# A helical minibinder against GreA

The binder covers a patch of the transcription elongation factor GreA, from the Patescibacteria group, where strand residues, loops and short helical turns meet. The surface mixes aliphatic side chains and prolines with serines, charged groups and exposed backbone. The binder, 89 residues long, lays its second helix across it, with helices 1 and 3 at the sides.

Target sequence: MTDDVQYMTQQKLDNLKAELDELENEKTPAIAKRIDEAKQMGDLSENAEYHAARDEMSWAKSRVIELKNLLDNAEIISEGKSSFVQIGSTVTVKINGKEKDYTIVGAQEADPVSGKISNESPLGSAFLGREKNEEIQVTLPSGVQVYKIVDIK

Starting binder: MSASTRERLRALLALFEQQKEELFELGGEEARELRKEVYSALESIIHILFIGADEEEGEDWADPESLIARFFRMYVRIRREIRELRRRQ

This is the structural model for those sequences.
């Protein structure tokens, strides 16, 4: 079980709650009904529909567990400028004379290709709590990289 | 950095991005730990592509072929671990 805090916006929280409700109150009962109907058709070992429905139930139950953990550990981030990097901040960093923007988000919202990095990731965790003009060393598979925070929005 | 190296790194980026999606479908602490490793690879590759676009800065690199091989081995290992996690569920 994870016991890490999961930072998110109110809208993300509401979306996760809606997904959990759908899984528990609509999808899981529907899958259970499909399993029961497949059982009534006989020979379970050769029944492709039964096996497909069992696989879907396994996925759904696993997702429910994850959603409950995320919601149990959720912390709503406030919207507002800060002198320190926090979840929701967009940080402009300087690397070898080049500048790049990163937005720190919760793990569920992360999209590293677009510059949205998870608070769990090497870069995201290293930037959290930092101030403008700090230099930060981050160890990546490619080696140790040095980032300088130029701006926090 | 050569165009061939860039192309191979972009291919690896796509592979790790797919693993990220797969790990969000899984639950539990093991999937979360694997996600951290995938983020580490993604962030490293994106850094390399961003910085290494300029040939003048490529000389400070570790051997690009060794890095590509390292990323591919990470991908294969994580793929195996994802299959194991699905089997246990």
């Amino acid at each position: 079980m994870t016991d890490d805090v999961q930072y998110m916006t109110q809208q993300k929280l509401d979306n996760l709650k809606a997904e959990l409700d759908e899984l528990e109150n609509e999808k899981t009962p529907a899958i259970a009904k499909r399993i029961d109907e497949a059982k009534q058709m006989g020979d379970l070992s050769e029944n492709a529909e039964y096996h497909a429905a069992r696989d879907e139930m396994s996925w759904a139950k696993s997702r429910v567990i994850e959603l409950k953990n995320l919601l149990d550990n959720a912390e709503i981030i406030s919207e507002g400028k800060s002198s320190f990097v926090q979840i929701g901040s967009t940080v402009t960093v300087k690397i070898n004379g080049k500048e790049k923007d990163y937005t720190i988000v919760g793990a569920q919202e992360a999209d590293p290709v677009s510059g949205k990095i998870s608070n769990e990731s090497p870069l995201g965790s290293a930037f959290l709590g930092r101030e403008k003009n700090e230099e930060i060393q981050v160890t990546l598979p490619s080696g140790v990289q040095v980032y300088k925070i130029v701006d926090i929005k | 950095m050569s165009a061939s190296t860039r192309e191979r790194l972009r291919a690896l980026l796509a592979l790790f991005e797919q693993q990220k999606e797969e790990l969000f479908e899984l639950g539990g602490e093991e999937a979360r730990e694997l996600r951290k490793e995938v983020y580490s690879a993604l962030e490293s590759i994106i850094h390399i592509l961003f910085i290494g676009a300029d040939e003048e800065e490529g000389e400070d690199w570790a051997d690009p072929e060794s890095l590509i091989a390292r990323f591919f081995r990470m991908y294969v290992r994580i793929r195996r671990e994802i299959r194991e996690l699905r089997r246990r569920q």

Nothing here is measured in a lab: the structures are computed, and each effect is judged by how a prediction model rates the interface. Every design makes one or two swaps in the template, the best binder so far, and is compared with it.

## The face formed by helices 1 and 2

E25F/Y39F scores below the template. The binder's Tyr39 hydrogen-bonds to the backbone of the target's Ala107 and packs against Ala110, Ser118 and Ser121, while Glu25, on helix 1, has no lasting contact. Phenylalanine lacks the hydroxyl for that bond, but the model cannot place this variant reliably, and either swap could be responsible.

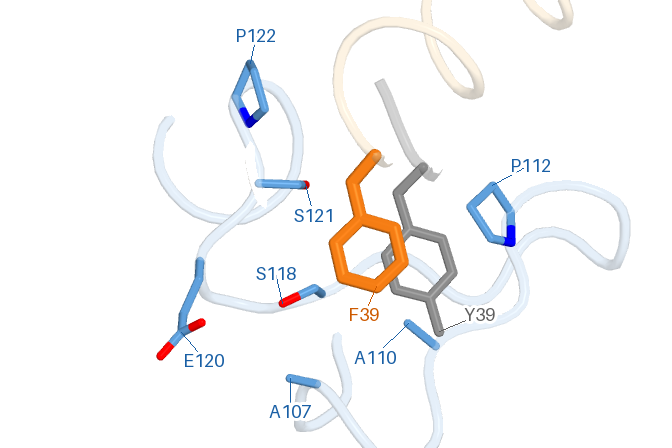
Y39F near the target's Ala107, Ala110 and Ser121, with the old side chain gray, the new one orange and target residues blue. Each close-up shows one of several predicted models, with close polar atoms joined by dashes; a bond that most other predictions lack is treated as absent in the text.

Y39L/F50E is predicted to weaken binding greatly. Two aromatic rings go at once: Tyr39, and Phe50, which lies against the target's Lys98, Glu99 and Lys100 near the end of helix 2. No dependable pose emerges, and the two losses cannot be separated.

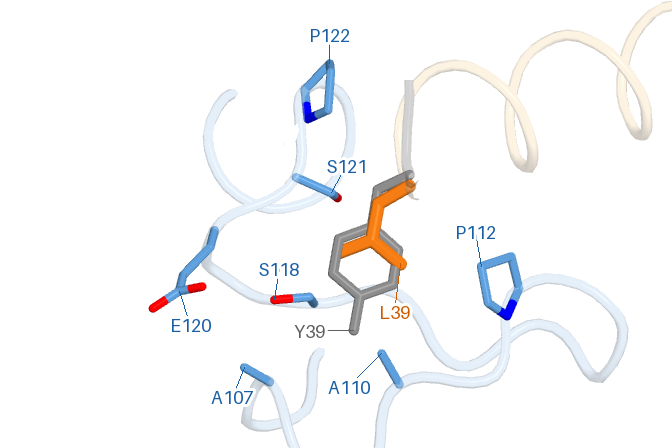
Y39L near the target's Ala107, Ala110, Ser118 and Ser121.

F24K/F50N also scores far below the template. Phe24, on helix 1, rests on the target's Ala107 and Gln108, so nonpolar contacts at both ends of the site give way to polar side chains. Lost packing is a plausible cause, though the variant's placement is uncertain.

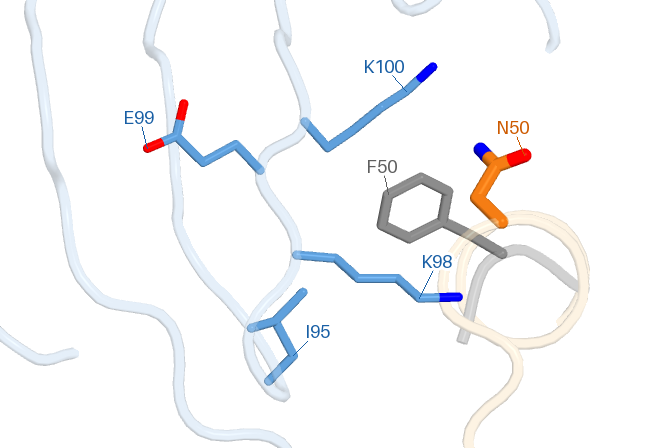
F50N beside the target's Ile95, Lys98, Glu99 and Lys100.

## Along helix 2

E43Q is much less likely to bind, by the model, which finds no convincing pose. The binder's Glu43 hydrogen-bonds to the target's Ser121 and to the backbone of Leu123, and also packs against Leu123. Glutamine is nearly the same size but replaces an accepting oxygen with a donor and removes the charge. This suggests that the site needs the carboxylate itself.

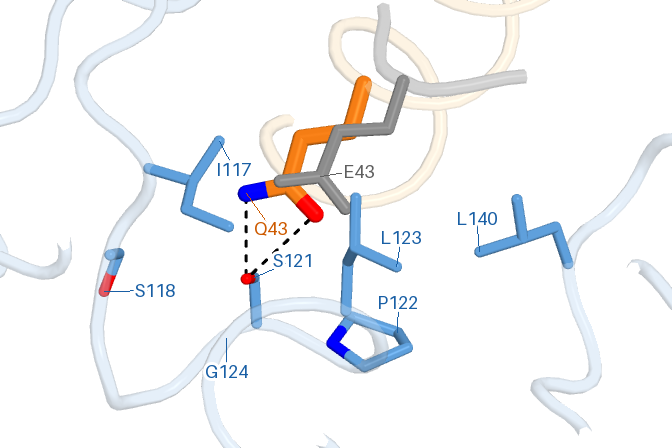
E43Q among the target's Ile117, Ser121, Pro122 and Leu123.

I46D/I51L is predicted to be harmless, scoring about level with the template, and is not kept. Ile46 packs on the target's Pro112 and Val113, whereas Asp46 forms a salt bridge with Lys100, perhaps offsetting that loss. Leu51 does what Ile51 does, touching the target's Ile95 and making a backbone hydrogen bond to Lys98.

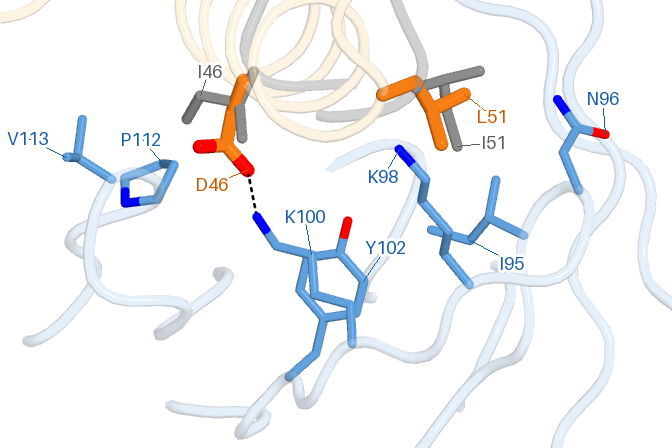
I46D/I51L with the target's Ile95, Lys98, Lys100, Pro112 and Val113.

For E43Y, the score falls far below the template's. A bulky ring replaces the carboxylate that bonds to the target's Ser121 and Leu123, and again the binder has no reliable placement. With both a close mimic and an aromatic residue faring badly, the case for glutamate grows.

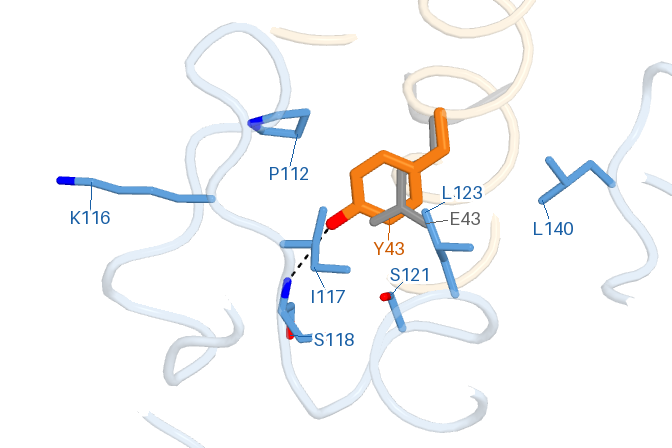
E43Y near the target's Ile117, Ser121 and Leu123.

I48V scores above the template and replaces it. Ile48 packs against the target's Ser142, which the shorter valine only grazes, while the binder's neighboring His47 gains packing on Tyr147. Trimming one carbon may let this part of the helix settle more closely.

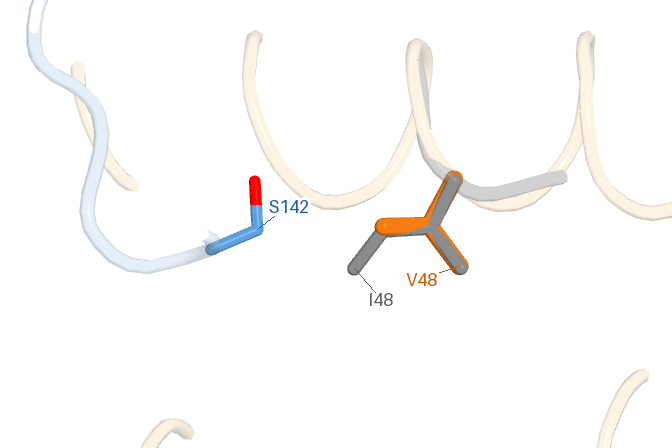
I48V beside the target's Ser142.

K36Y is predicted to strengthen binding and is carried forward too. Lys36, early in helix 2, hardly reaches the target's Glu120 and Pro122, but Tyr36 packs on Ser121 and Pro122. Aromatic rings pair well with proline, and that added contact probably explains the gain.

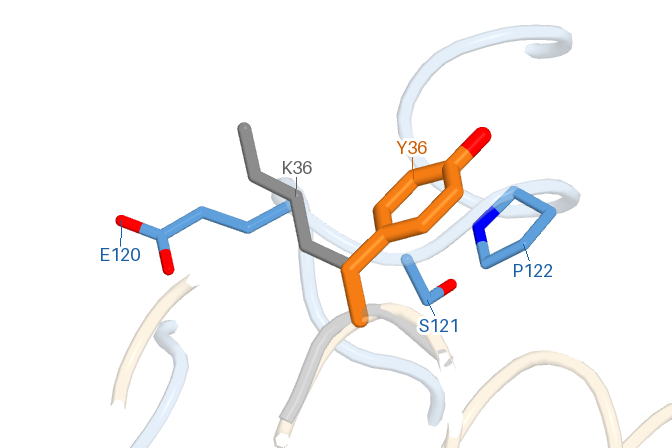
K36Y beside the target's Glu120, Ser121 and Pro122.

## The end of helix 2 and the helix 3 flank

By the model, H47K/F50E is far less likely to bind, and its pose is undetermined. In the template, His47 packs against the target's Ile95, Gln145 and Tyr147 and hydrogen-bonds to the last two, while Phe50 covers Ile95, Lys98 and Lys100. A flexible lysine may be a poor substitute for a ring that both packs and bonds, but its effect is not isolated.

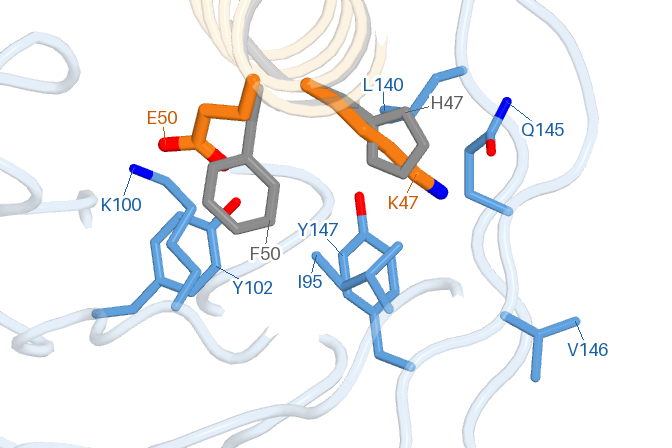
H47K/F50E laid onto the earlier design's pose, with the target's Ile95, Lys100, Gln145 and Tyr147.

I51H is predicted to be very harmful. Ile51 packs on the target's Ile95 and Asn96, and its backbone bonds to Lys98; His51 retains only the Ile95 contact. Since leucine is tolerated here alongside I46D, the position seems to suit an aliphatic side chain better than a flat, polar ring.

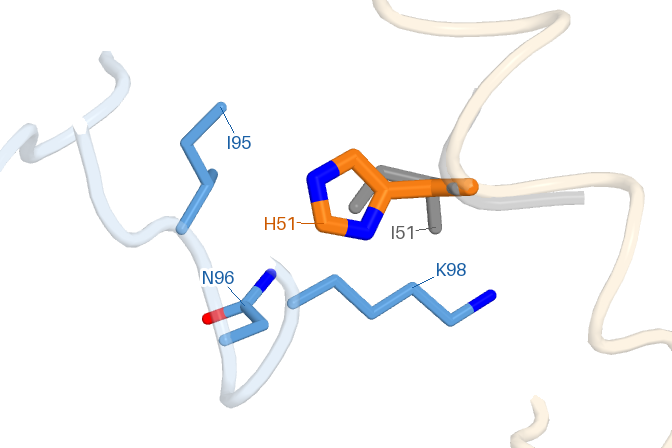
I51H near the target's Ile95, Asn96 and Lys98, with the old binder laid onto the new pose.

S44Q/M74E scores much lower than the template and yields no trustworthy pose. The binder's small Ser44 sits against the target's Leu140 and Pro141 and hydrogen-bonds to both the side chain and backbone of Ser142. Met74, on helix 3, also packs on Pro141. Glutamine may crowd this loop, glutamate may suit the proline poorly, or both.

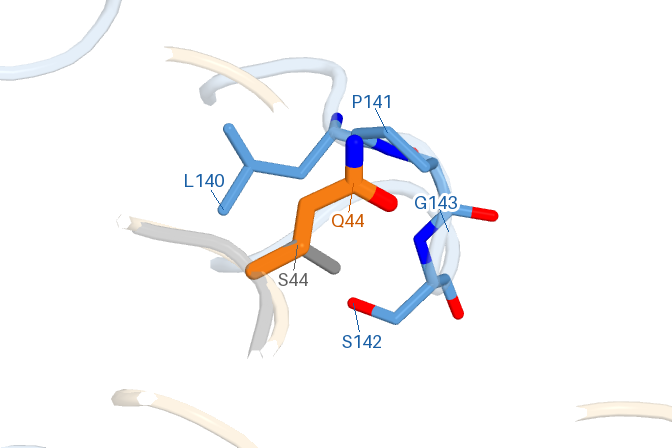
S44Q laid onto the earlier design's pose, against the target's Leu140, Pro141 and Ser142.

D54S/R70K is predicted to weaken binding sharply. Asp54, in the loop after helix 2, only brushes the target's Lys98, and Arg70, on helix 3, donates a hydrogen bond to the backbone of Pro141. Lysine keeps the charge but may not reproduce that bond. With two swaps and no settled pose, the cause stays open.

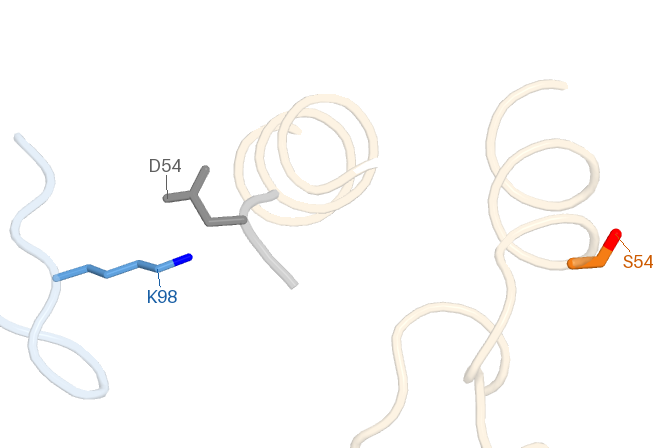
D54S laid onto the earlier design's pose, near the target's Lys98.

F50D/A53T scores about the same as the template, which stays in place. Asp50 trades the ring's packing and the backbone bond to the target's Lys98 for a salt bridge with Lys100, and Thr53 loses alanine's faint contact with Lys98. Elsewhere, the binder's Arg32 gains packing on the target's Glu120, as does Arg70 on Pro141. Phe50 therefore appears replaceable, so its loss alone need not explain the earlier drops.

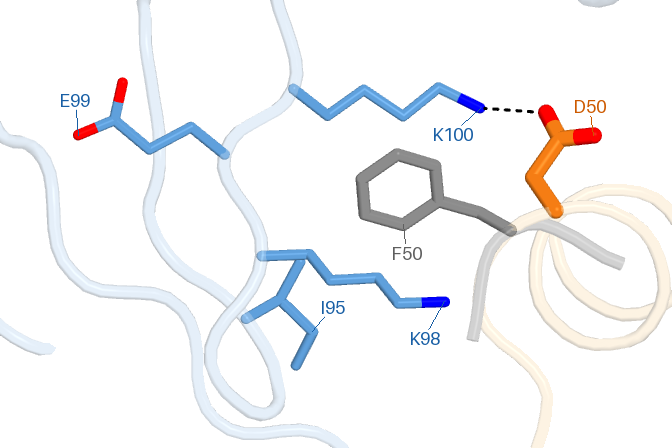
F50D beside the target's Ile95, Lys98, Glu99 and Lys100.

## The two ends of the site

F24L/Y39M is more likely to bind, by the model, and becomes the template. Leu24 keeps the contacts of Phe24 with the target's Ala107 and Gln108. Met39 gives up the tyrosine's hydrogen bond and packs on Pro112 and Ser121, while the binder's Ile46 loses touch with the target's Val113. A flexible, nonpolar chain may fit well beside the proline, although neither swap can take sole credit. The tyrosine hydroxyl is evidently dispensable in this setting.

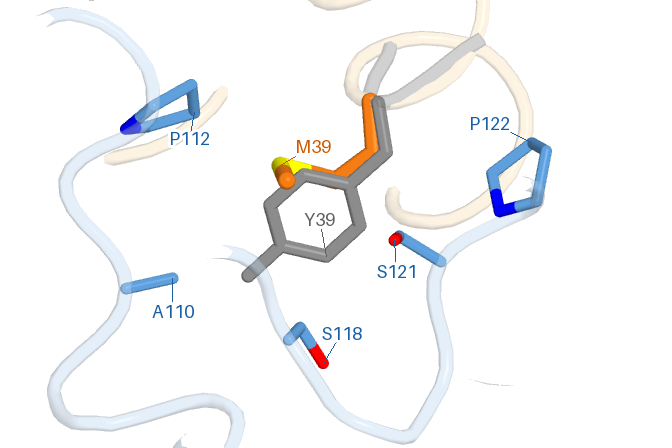
Y39M near the target's Ala110, Pro112 and Ser121, with the old binder laid onto the new pose.

On this template, I51H again scores far lower. His51 touches the target's Ile95 and Lys98, but the backbone bond to Lys98 is gone. The binder's His47 and Phe50 both lose contact with Ile95, and His47 also loses its bond to Tyr147, suggesting that one poor fit unsettles the whole helix end.

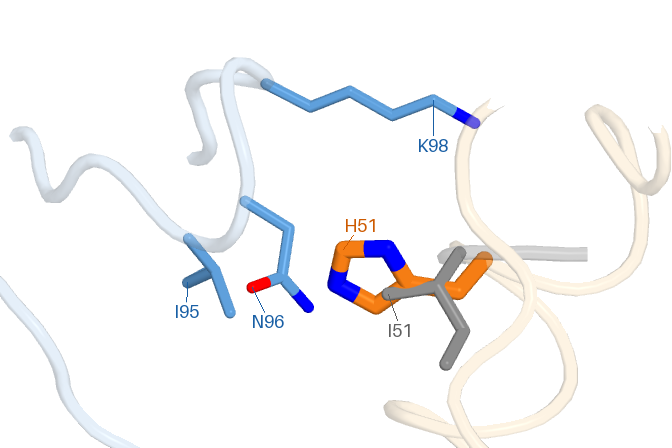
I51H near the target's Ile95, Asn96 and Lys98.

F50E/I51H is predicted to be strongly harmful. Glu50 packs on the target's Lys100 and forms a salt bridge with it, but both swapped positions leave Ile95, and His51 only rests on Lys98, without the backbone bond. Also lost are the His47 bond to the target's Tyr147, the Glu43 packing on Ile117 and the template's salt bridge from Asp54 to Lys98. Ile46 regains the target's Val113, but the gains apparently cannot make up for the losses.

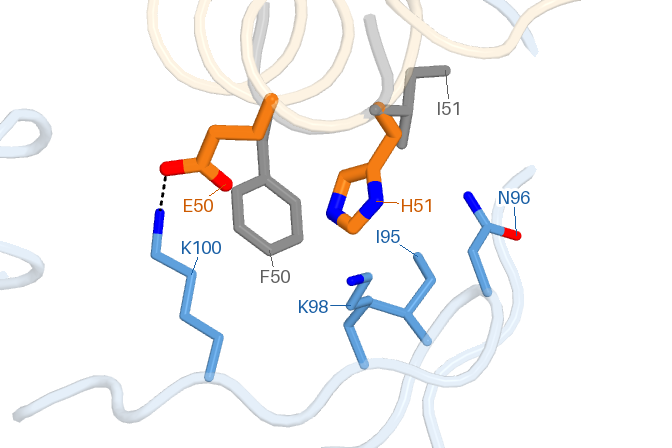
F50E/I51H with the target's Ile95, Lys98 and Lys100, the old binder laid onto the new pose.

L42M leaves the score essentially unchanged and is not adopted. Leucine and methionine both pack on the target's Pro112 from helix 2, so either nonpolar side chain seems adequate.

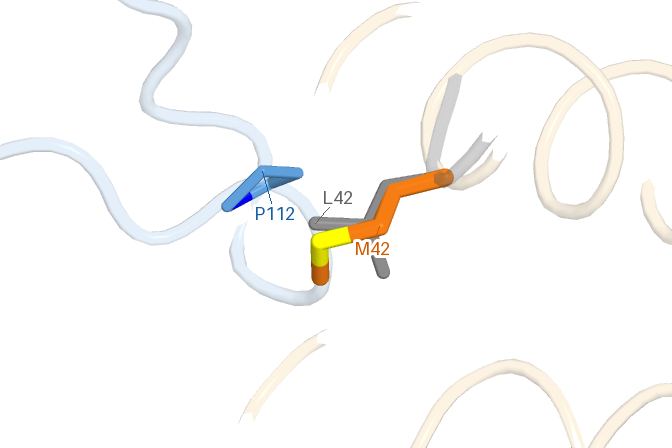
L42M against the target's Pro112.

G27S scores far below the template, with no reliable pose. Gly27, in the loop after helix 1, has no steady contact with the target, so contacts do not explain the drop. The turn may need a backbone conformation that glycine adopts more easily.

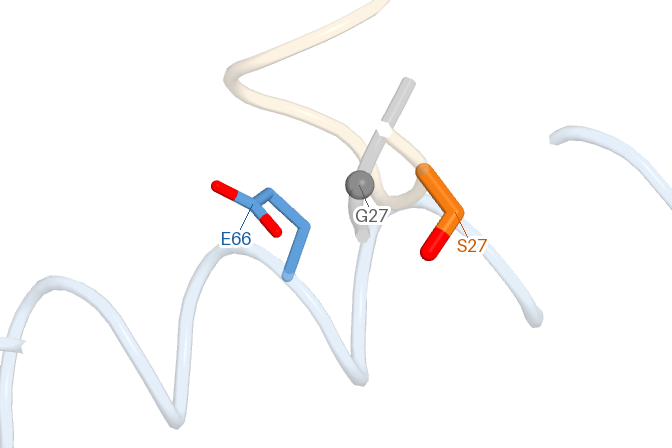
G27S laid onto the earlier design's pose, with the target's Glu66.

## The interface as a whole

The best design carries F24L/K36Y/Y39M/I48V. It scores far above the starting binder, and its interface is predicted with confidence.

Final binder: MSASTRERLRALLALFEQQKEELLELGGEEARELRYEVMSALESIIHVLFIGADEEEGEDWADPESLIARFFRMYVRIRREIRELRRRQ

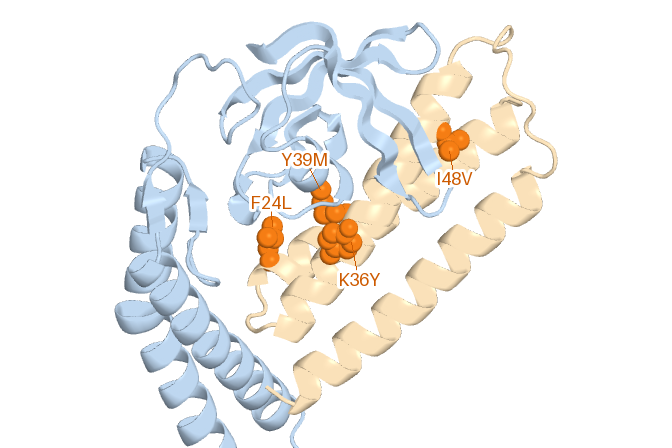
The final complex, with the target pale blue, the binder pale orange and the side chains that differ from the start as orange spheres.

The predictions favor a polar center on helix 2, led by Glu43 bonding to the target's Ser121 and Leu123. Ser44, bonded to the target's Ser142, and His47, bonded to Gln145 and Tyr147, look worth keeping, though each is changed only in a pair.

Around that center, they favor covering the target's prolines: the binder's Tyr36 on Pro122, Met39 and a leucine or methionine at 42 on Pro112, and Phe71 and Met74 on Pro141, whose backbone accepts a bond from Arg70. Leu24 accompanies Met39, valine is preferred to isoleucine at 48, and position 51 wants an aliphatic residue against the target's Ile95. Aspartate at 46 or 50 can reach the target's Lys100, but brings no net predicted gain in the pairs tried. The clearest swaps to avoid are glutamine or tyrosine at 43, histidine at 51 and serine in place of Gly27.